The FDX-ACB domain of the phenylalanine–tRNA ligase beta subunit from Cupriavidus pinatubonensis poses a problem of mixed chemistry. Acidic, basic and hydrophobic side chains share one site, so a binder must cover oily patches while accommodating charges of both signs.

Target sequence: SKFPAAVRDLAVVVKQSVRVQDMLDSMRAALDKQGCGRFCQSLVLFDEFRPKAASAAIGADEKSLAFRVTLQDTGSTLQDETVDSAVRCMVDALGEAFQARLR

Starting nanobody sequence: EVQLVESGGGLVQPGGSLRLSCAASGFIFDLNEMSWVRQAPGKGLEWVAVISYDGSITDYVDSVKGRFTISRDNAKKSLYLQMNSLRAEDTAVYYCARGRIGSPHYFGSRSRVRGQGTLVTVSS

The two are predicted to dock like this:
Amino acid sequence: SKFPAAVRDLAVVVKQSVRVQDMLDSMRAALDKQGCGRFCQSLVLFDEFRPKAASAAIGADEKSLAFRVTLQDTGSTLQDETVDSAVRCMVDALGEAFQARLR
Amino acid sequence: EVQLVESGGGLVQPGGSLRLSCAASGFIFDLNEMSWVRQAPGKGLEWVAVISYDGSITDYVDSVKGRFTISRDNAKKSLYLQMNSLRAEDTAVYYCARGRIGSPHYFGSRSRVRGQGTLVTVSS
């Protein structure tokens, strides 16, 4: 495409038992619900942290996962507001489905 | 493109104060914890302070507690470090960074997102 892609990172903390594929599916569904699914070029886990011992920020039974979403519209440049709104909906969906939290 | 631009460094006498600023763009600032890290001449990176995505939780390396205050303005996409009672050992290049050292955003990655830095020199 001649139009630039928009790339956003998000990171959340979940219980270690939460499956990454279930999170990816939930975030994809959130993009579709926002009407942004057709713009999604990729959505990937790029970083994962599993603590050996609990800290103030992450419990021993928790993990932190970072995801990168790439959105692109072949017909126009996506506005930051549209992209950021979609990402916030993805984060909200993870909170609802998996009790994910921001740090 | 993610960009972090630090400013506010300079030469100060021991006991003086400086306020560092960091302007952020290219990512959703209010969904990300932010840190200040520093590198003294000839030394490795040292984590200085961290602030949560909404500003509600902060933490500091022991050597700066009570003297430095991290803050953020999410509407302006800006991160700050108020440095009071400066000491010679605070001399360093200061960087703002997305995430924290040991943070999930940066775990397993050598490509930590940080700016080019601002030099703070504390000298008589």

Every binding outcome here comes from evaluating the interface of a predicted structure, so neither structures nor outcomes are measured. Residues are numbered sequentially along each chain, not by an antibody scheme, and each mutant is built on and compared with the best design so far.

## Mutant 1

What does G to L at position 108, in CDR3, do?

Predicted binding is greatly reduced. G108 only grazes the target's D47, and the mutant cannot be placed reliably. The loop may need glycine's small size or flexibility.

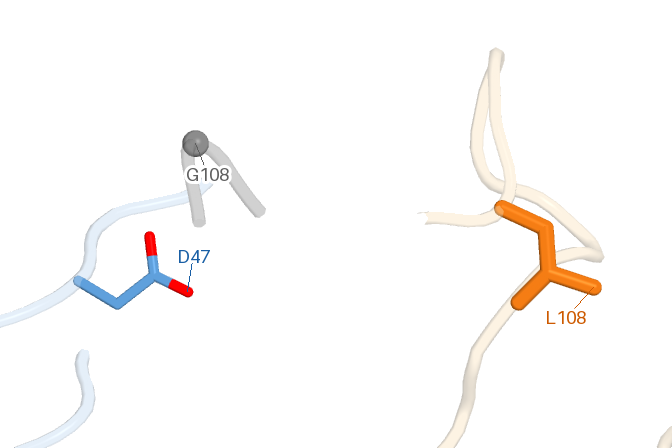
G to L at position 108 near target D47, overlaid on the earlier pose, with the old residue gray, the new orange and the target blue. Only one of the repeated predictions is pictured each time, with dashes for its possible hydrogen bonds; the text goes by what most predictions agree on, which may be fewer bonds.

## Mutant 2

How do G to Y at position 26, I to N at position 28 and P to R at position 104 fare together?

They are strongly disfavored by the calculation, and no dependable pose emerges. In CDR1, I28 normally rests against target R8, D84 and V87, while G26 and CDR3's P104 make only glancing contact. Losing I28's packing is a plausible but unisolated cause.

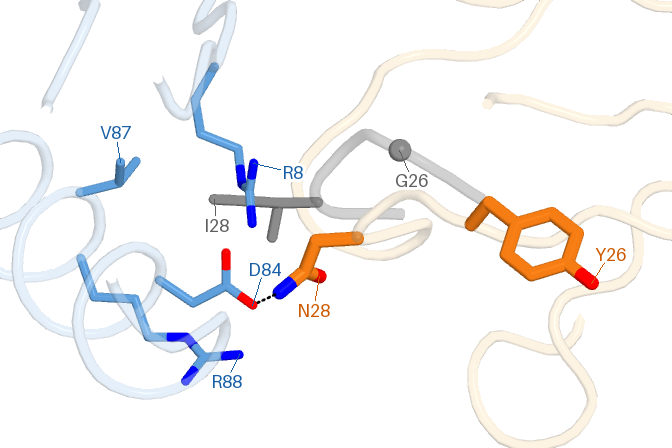
I to N at position 28 and G to Y at position 26, with target R8, D84, V87 and R88.

## Mutant 3

What follows from S to R at position 52, in CDR2?

The mutant underperforms in silico. Both side chains merely brush target R103, but neighboring Y53 loses its packing and backbone hydrogen bond with that residue. New hydrogen bonds from CDR3 apparently do not compensate.

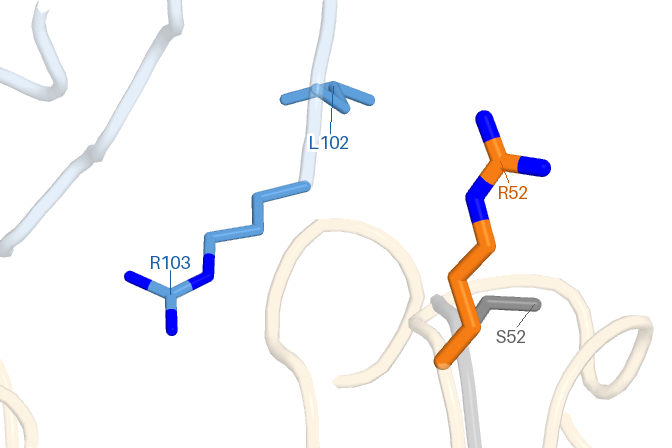
S to R at position 52, with target L102 and R103.

## Mutant 4

How does CDR1 respond to L to P at position 31?

Predicted binding is sharply reduced. L31 lies against target L102, whereas the mutant has no trustworthy pose. Proline probably sacrifices that hydrophobic contact and may distort the backbone.

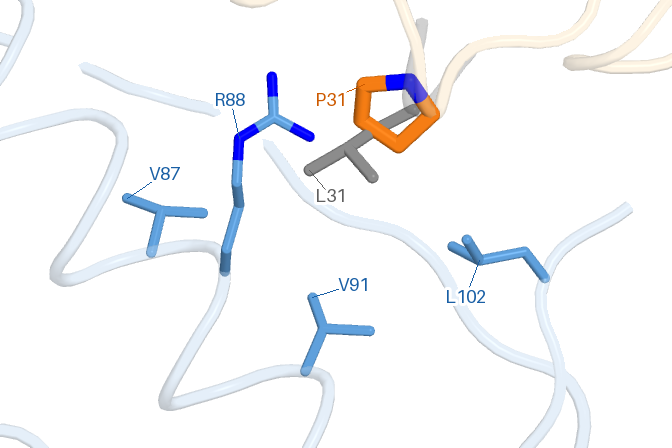
L to P at position 31 on the earlier pose, with target V87, R88, V91 and L102.

## Mutant 5

What comes of I to W at position 28, R to D at position 100 and S to R at position 103?

The combination is computed to be highly unfavorable, and its placement is uncertain. Aspartate could relieve repulsion between CDR3's R100 and target R103, but tryptophan may be too bulky to replace I28. The individual effects cannot be separated.

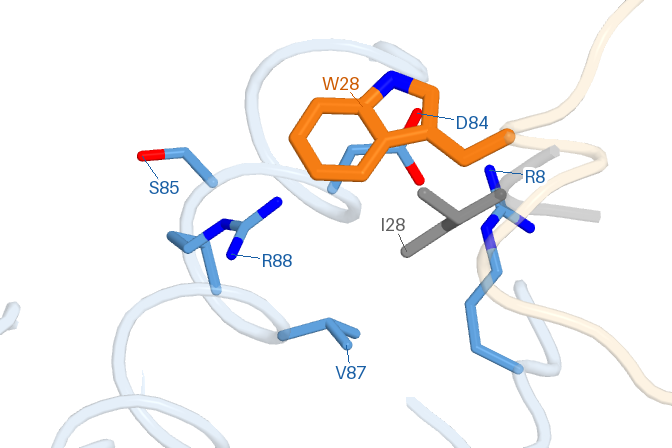
I to W at position 28, with target R8, D84, V87 and R88.

## Mutant 6

Does R to F at position 112, in CDR3, matter?

Predicted binding is improved, and the substitution is carried forward. Neither residue touches the target consistently, but the binder's R110 now settles against target F46. The benefit may be indirect, through the loop's shape.

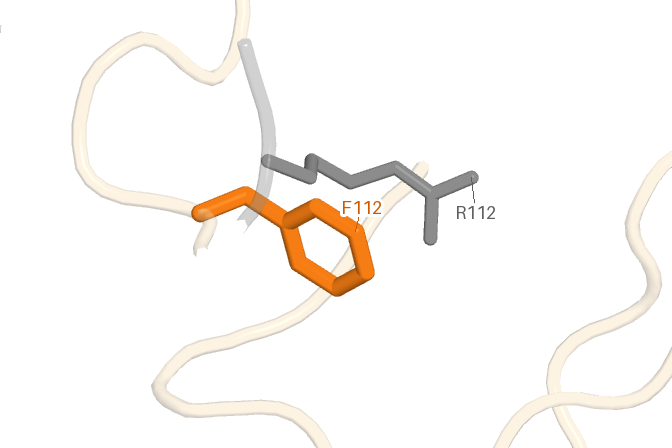
R to F at position 112, with no target residue close enough to show.

## Mutant 7

What is the effect of S to A at position 103, in CDR3?

Predicted binding is essentially unchanged, so serine stays. In the best design so far this position has no lasting target contact, and alanine adds none.

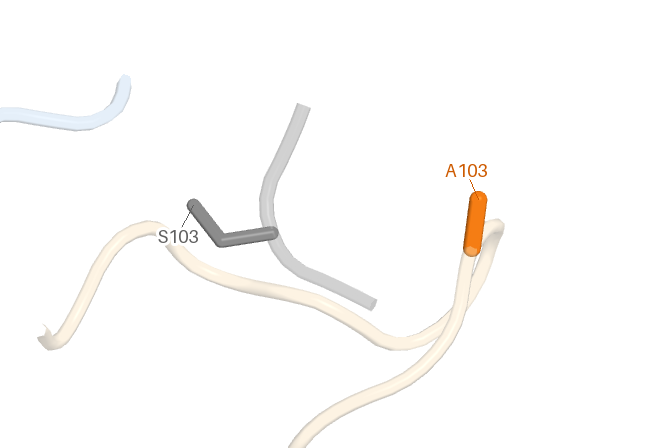
S to A at position 103 on the new pose, with no target residue nearby.

## Mutant 8

What about I to F at position 28, H to E at position 105 and G to N at position 108?

This mutant underperforms badly in silico and has no reliable pose. It alters I28's packing on target D84 and V87, along with light CDR3 contacts to F49 and D47. Crowding at position 28 or loss of the glycine could each contribute.

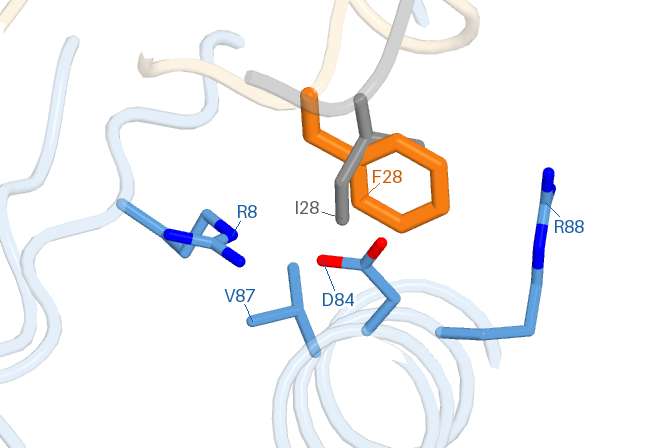
I to F at position 28, with target R8, D84, V87 and R88.

## Mutant 9

What does a larger substitution, S to F at position 103, do?

Predicted binding stays about the same, and serine is kept. Even phenylalanine finds no steady partner, suggesting that this CDR3 position is tolerant because it lies outside the interface.

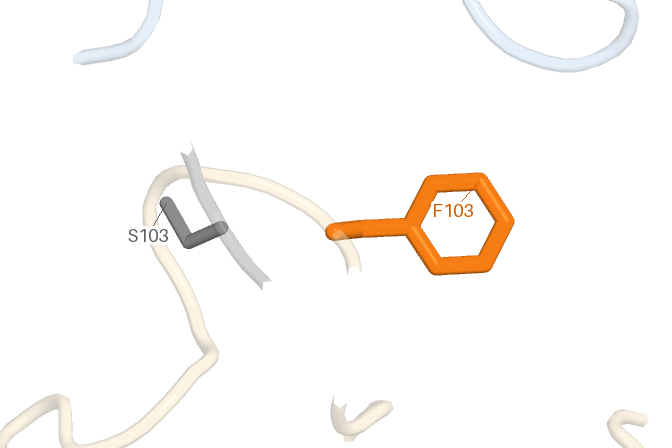
S to F at position 103 on the new pose, with no target residue in range.

## Mutant 10

How does I to T at position 28 compare?

It is disfavored by the calculation. Threonine hydrogen-bonds to target D84 but gives up isoleucine's packing against the helix carrying D84 and V87. Nonpolar contact seems worth more here than the polar bond.

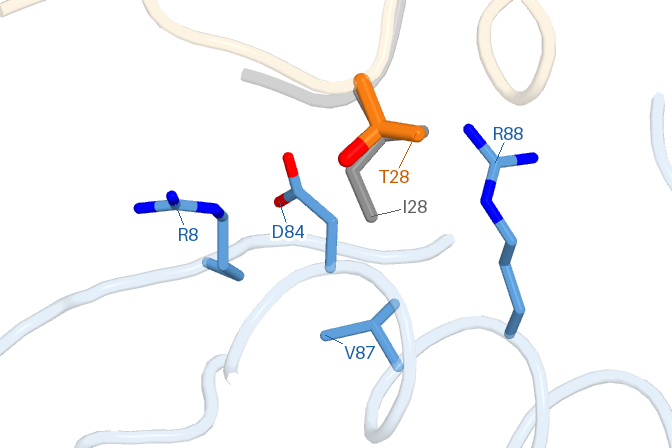
I to T at position 28, with target R8, D84, V87 and R88.

## Mutant 11

What happens when CDR3 takes R to G at position 100, H to E at position 105 and F to E at position 107?

The mutant outperforms in silico and becomes the best design so far. G100 removes a positive charge near target R103, E105 packs against F49 where histidine only skimmed it, and position 107 loses its faint contact with D47.

The pose also shifts: the binder's I101 and Y106 gather on F49, and S109 hydrogen-bonds to D47. Less repulsion and better coverage of the aromatic ring may both help, though no single substitution can be credited.

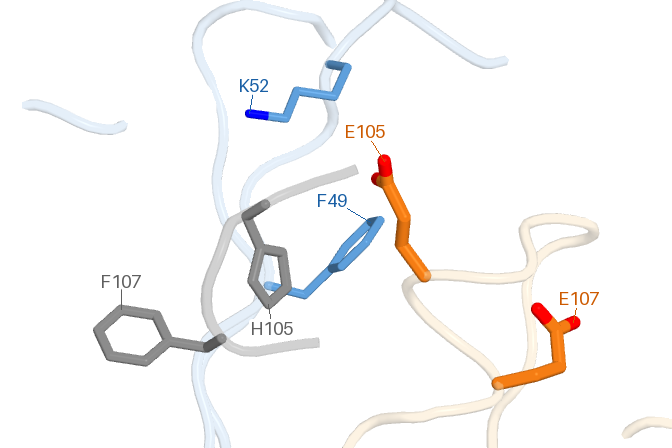
H to E at position 105 and F to E at position 107 on the new pose, with target F49 and K52.

## Mutant 12

What does I to F at position 28 do alone?

It is computed to be very unfavorable. I28 fits against target R8, D84 and V87, but with F28 no convincing complex is predicted. Both are hydrophobic, so size and shape probably matter too.

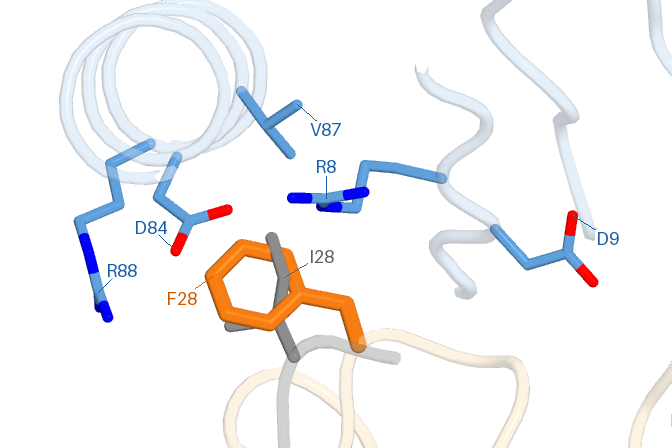
I to F at position 28, with target R8, D9, D84, V87 and R88.

## Mutant 13

How does Y to W at position 106, in CDR3, fare?

Predicted binding is about unchanged, and tyrosine stays. Either ring lies against target F49, and tryptophan's added contact with S64 brings no evident benefit.

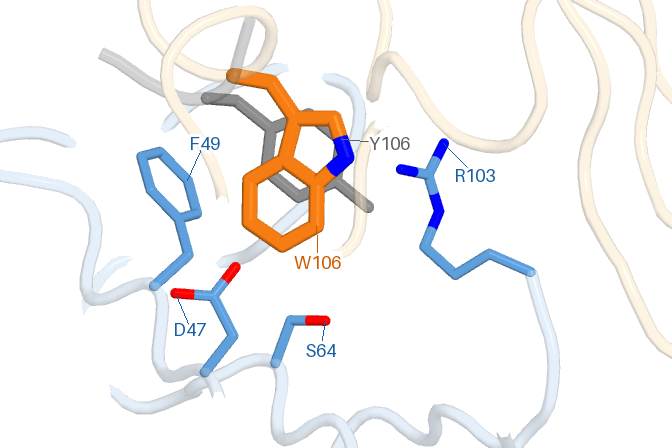
Y to W at position 106, with target D47, F49, S64 and R103.

## Mutant 14

What results from E to A at position 33, Y to T at position 106 and S to N at position 109?

Predicted binding is much reduced. In CDR1, A33 trades glutamate's packing and salt bridge with target R103 for a backbone hydrogen bond. T106 still meets F49, and N109 bonds to D47, now through backbone. The lost charge pair is a likely contributor, though it is not tested alone.

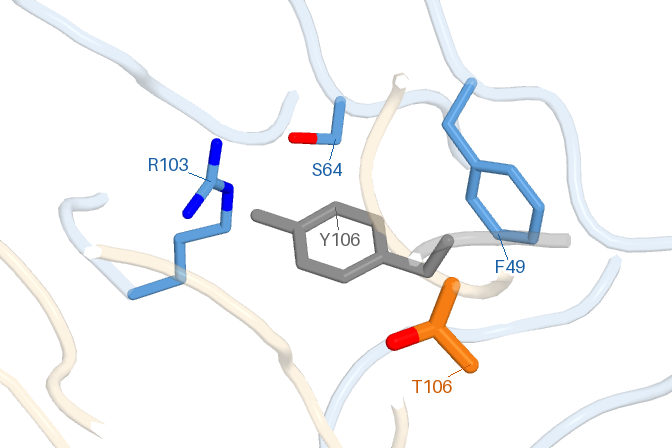
Y to T at position 106, with target F49, S64 and R103.

## Mutant 15

How do I to F at position 28, E to A at position 33 and I to V at position 101 combine?

The calculation strongly disfavors them and yields no clear pose. F28 could suffice, given mutant 12. Alanine also cannot form the salt bridge to target R103, and valine shortens a side chain that contacts F49 and R103.

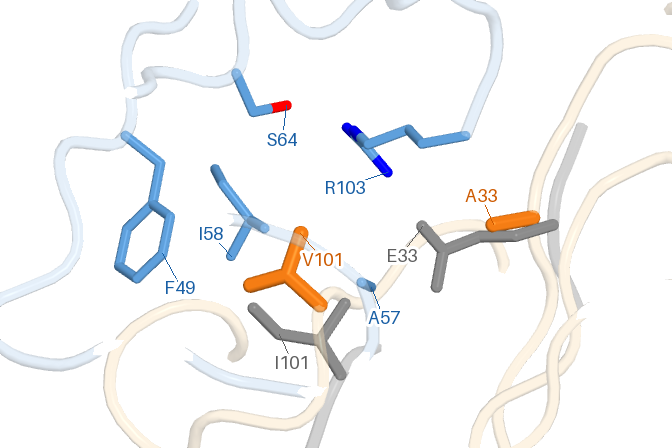
I to V at position 101 and E to A at position 33, with target F49, I58 and R103.

## Mutant 16

What does R to F at position 98, in CDR3, change?

The mutant underperforms by a wide margin in silico. R98 packs and forms a salt bridge with target D9, while phenylalanine holds no steady contact. That pairing appears to outweigh both relief from the like charge of target R68 and a new hydrogen bond from Y106 to D47.

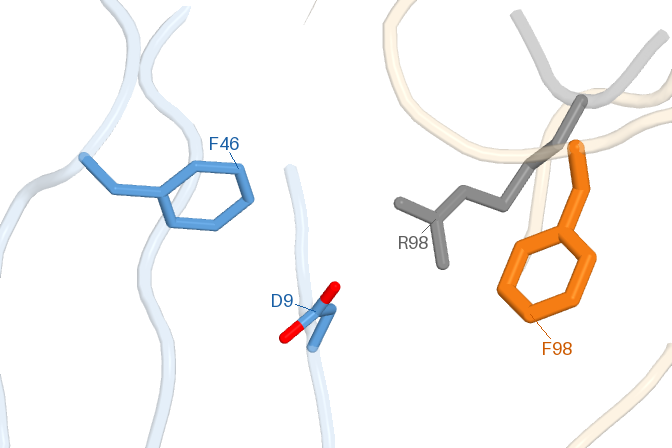
R to F at position 98, with target D9 and F46.

## Mutant 17

What about E to R at position 33, R to K at position 98 and I to V at position 101?

Together they are computed to be strongly unfavorable, leaving the pose unresolved. R33 would put a positive charge beside target R103, and the shorter K98 and V101 might reach target D9 and F49 less well. Their shares are unknown.

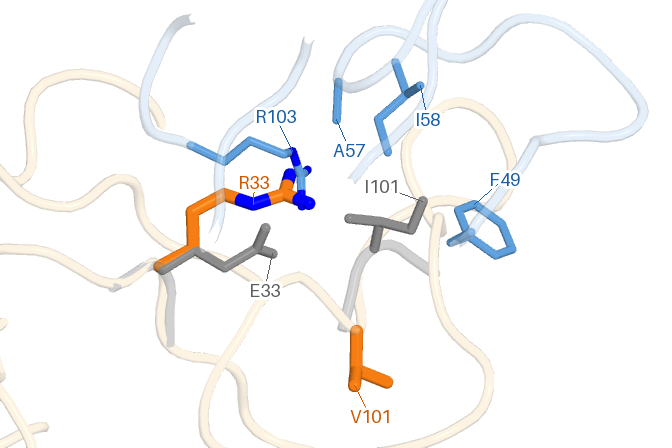
I to V at position 101 and E to R at position 33 on the earlier pose, with target F49, I58 and R103.

## What the predictions favor

The best design overall is mutant 11, which carries R to G at position 100, H to E at position 105, F to E at position 107 and R to F at position 112. Its predicted binding is greatly improved over the start, with moderate confidence in the modelled interface.

Final sequence: EVQLVESGGGLVQPGGSLRLSCAASGFIFDLNEMSWVRQAPGKGLEWVAVISYDGSITDYVDSVKGRFTISRDNAKKSLYLQMNSLRAEDTAVYYCARGGIGSPEYEGSRSFVRGQGTLVTVSS

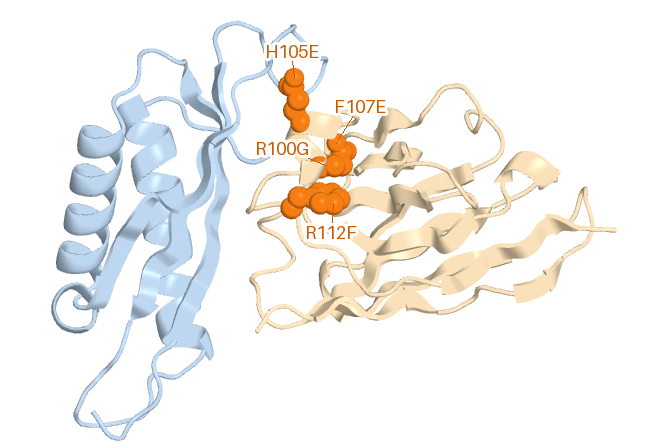
The final complex, with the target pale blue, the binder pale orange and the substituted side chains as orange spheres.

The predictions favor medium-sized aliphatic side chains in CDR1: I28 against target R8, D84 and V87, and L31 against L102. Opposite charges pair binder D30 with target R88, E33 with R103, and R98 with D9, while CDR2's Y53 lies against L102 and R103. In CDR3, I101, E105 and an aromatic residue at position 106 cover target F49, and the polar S109, R110 and S111 hydrogen-bond to D47. Phenylalanine is preferred to arginine at position 112, apparently indirectly.

The calculations argue against aromatic or polar residues at binder position 28, proline at 31, arginine at 52 and leucine at 108. They also disfavor designs that give up the salt bridge at position 98 or 33. Less directly, they suggest keeping positive charge away from the target's R103.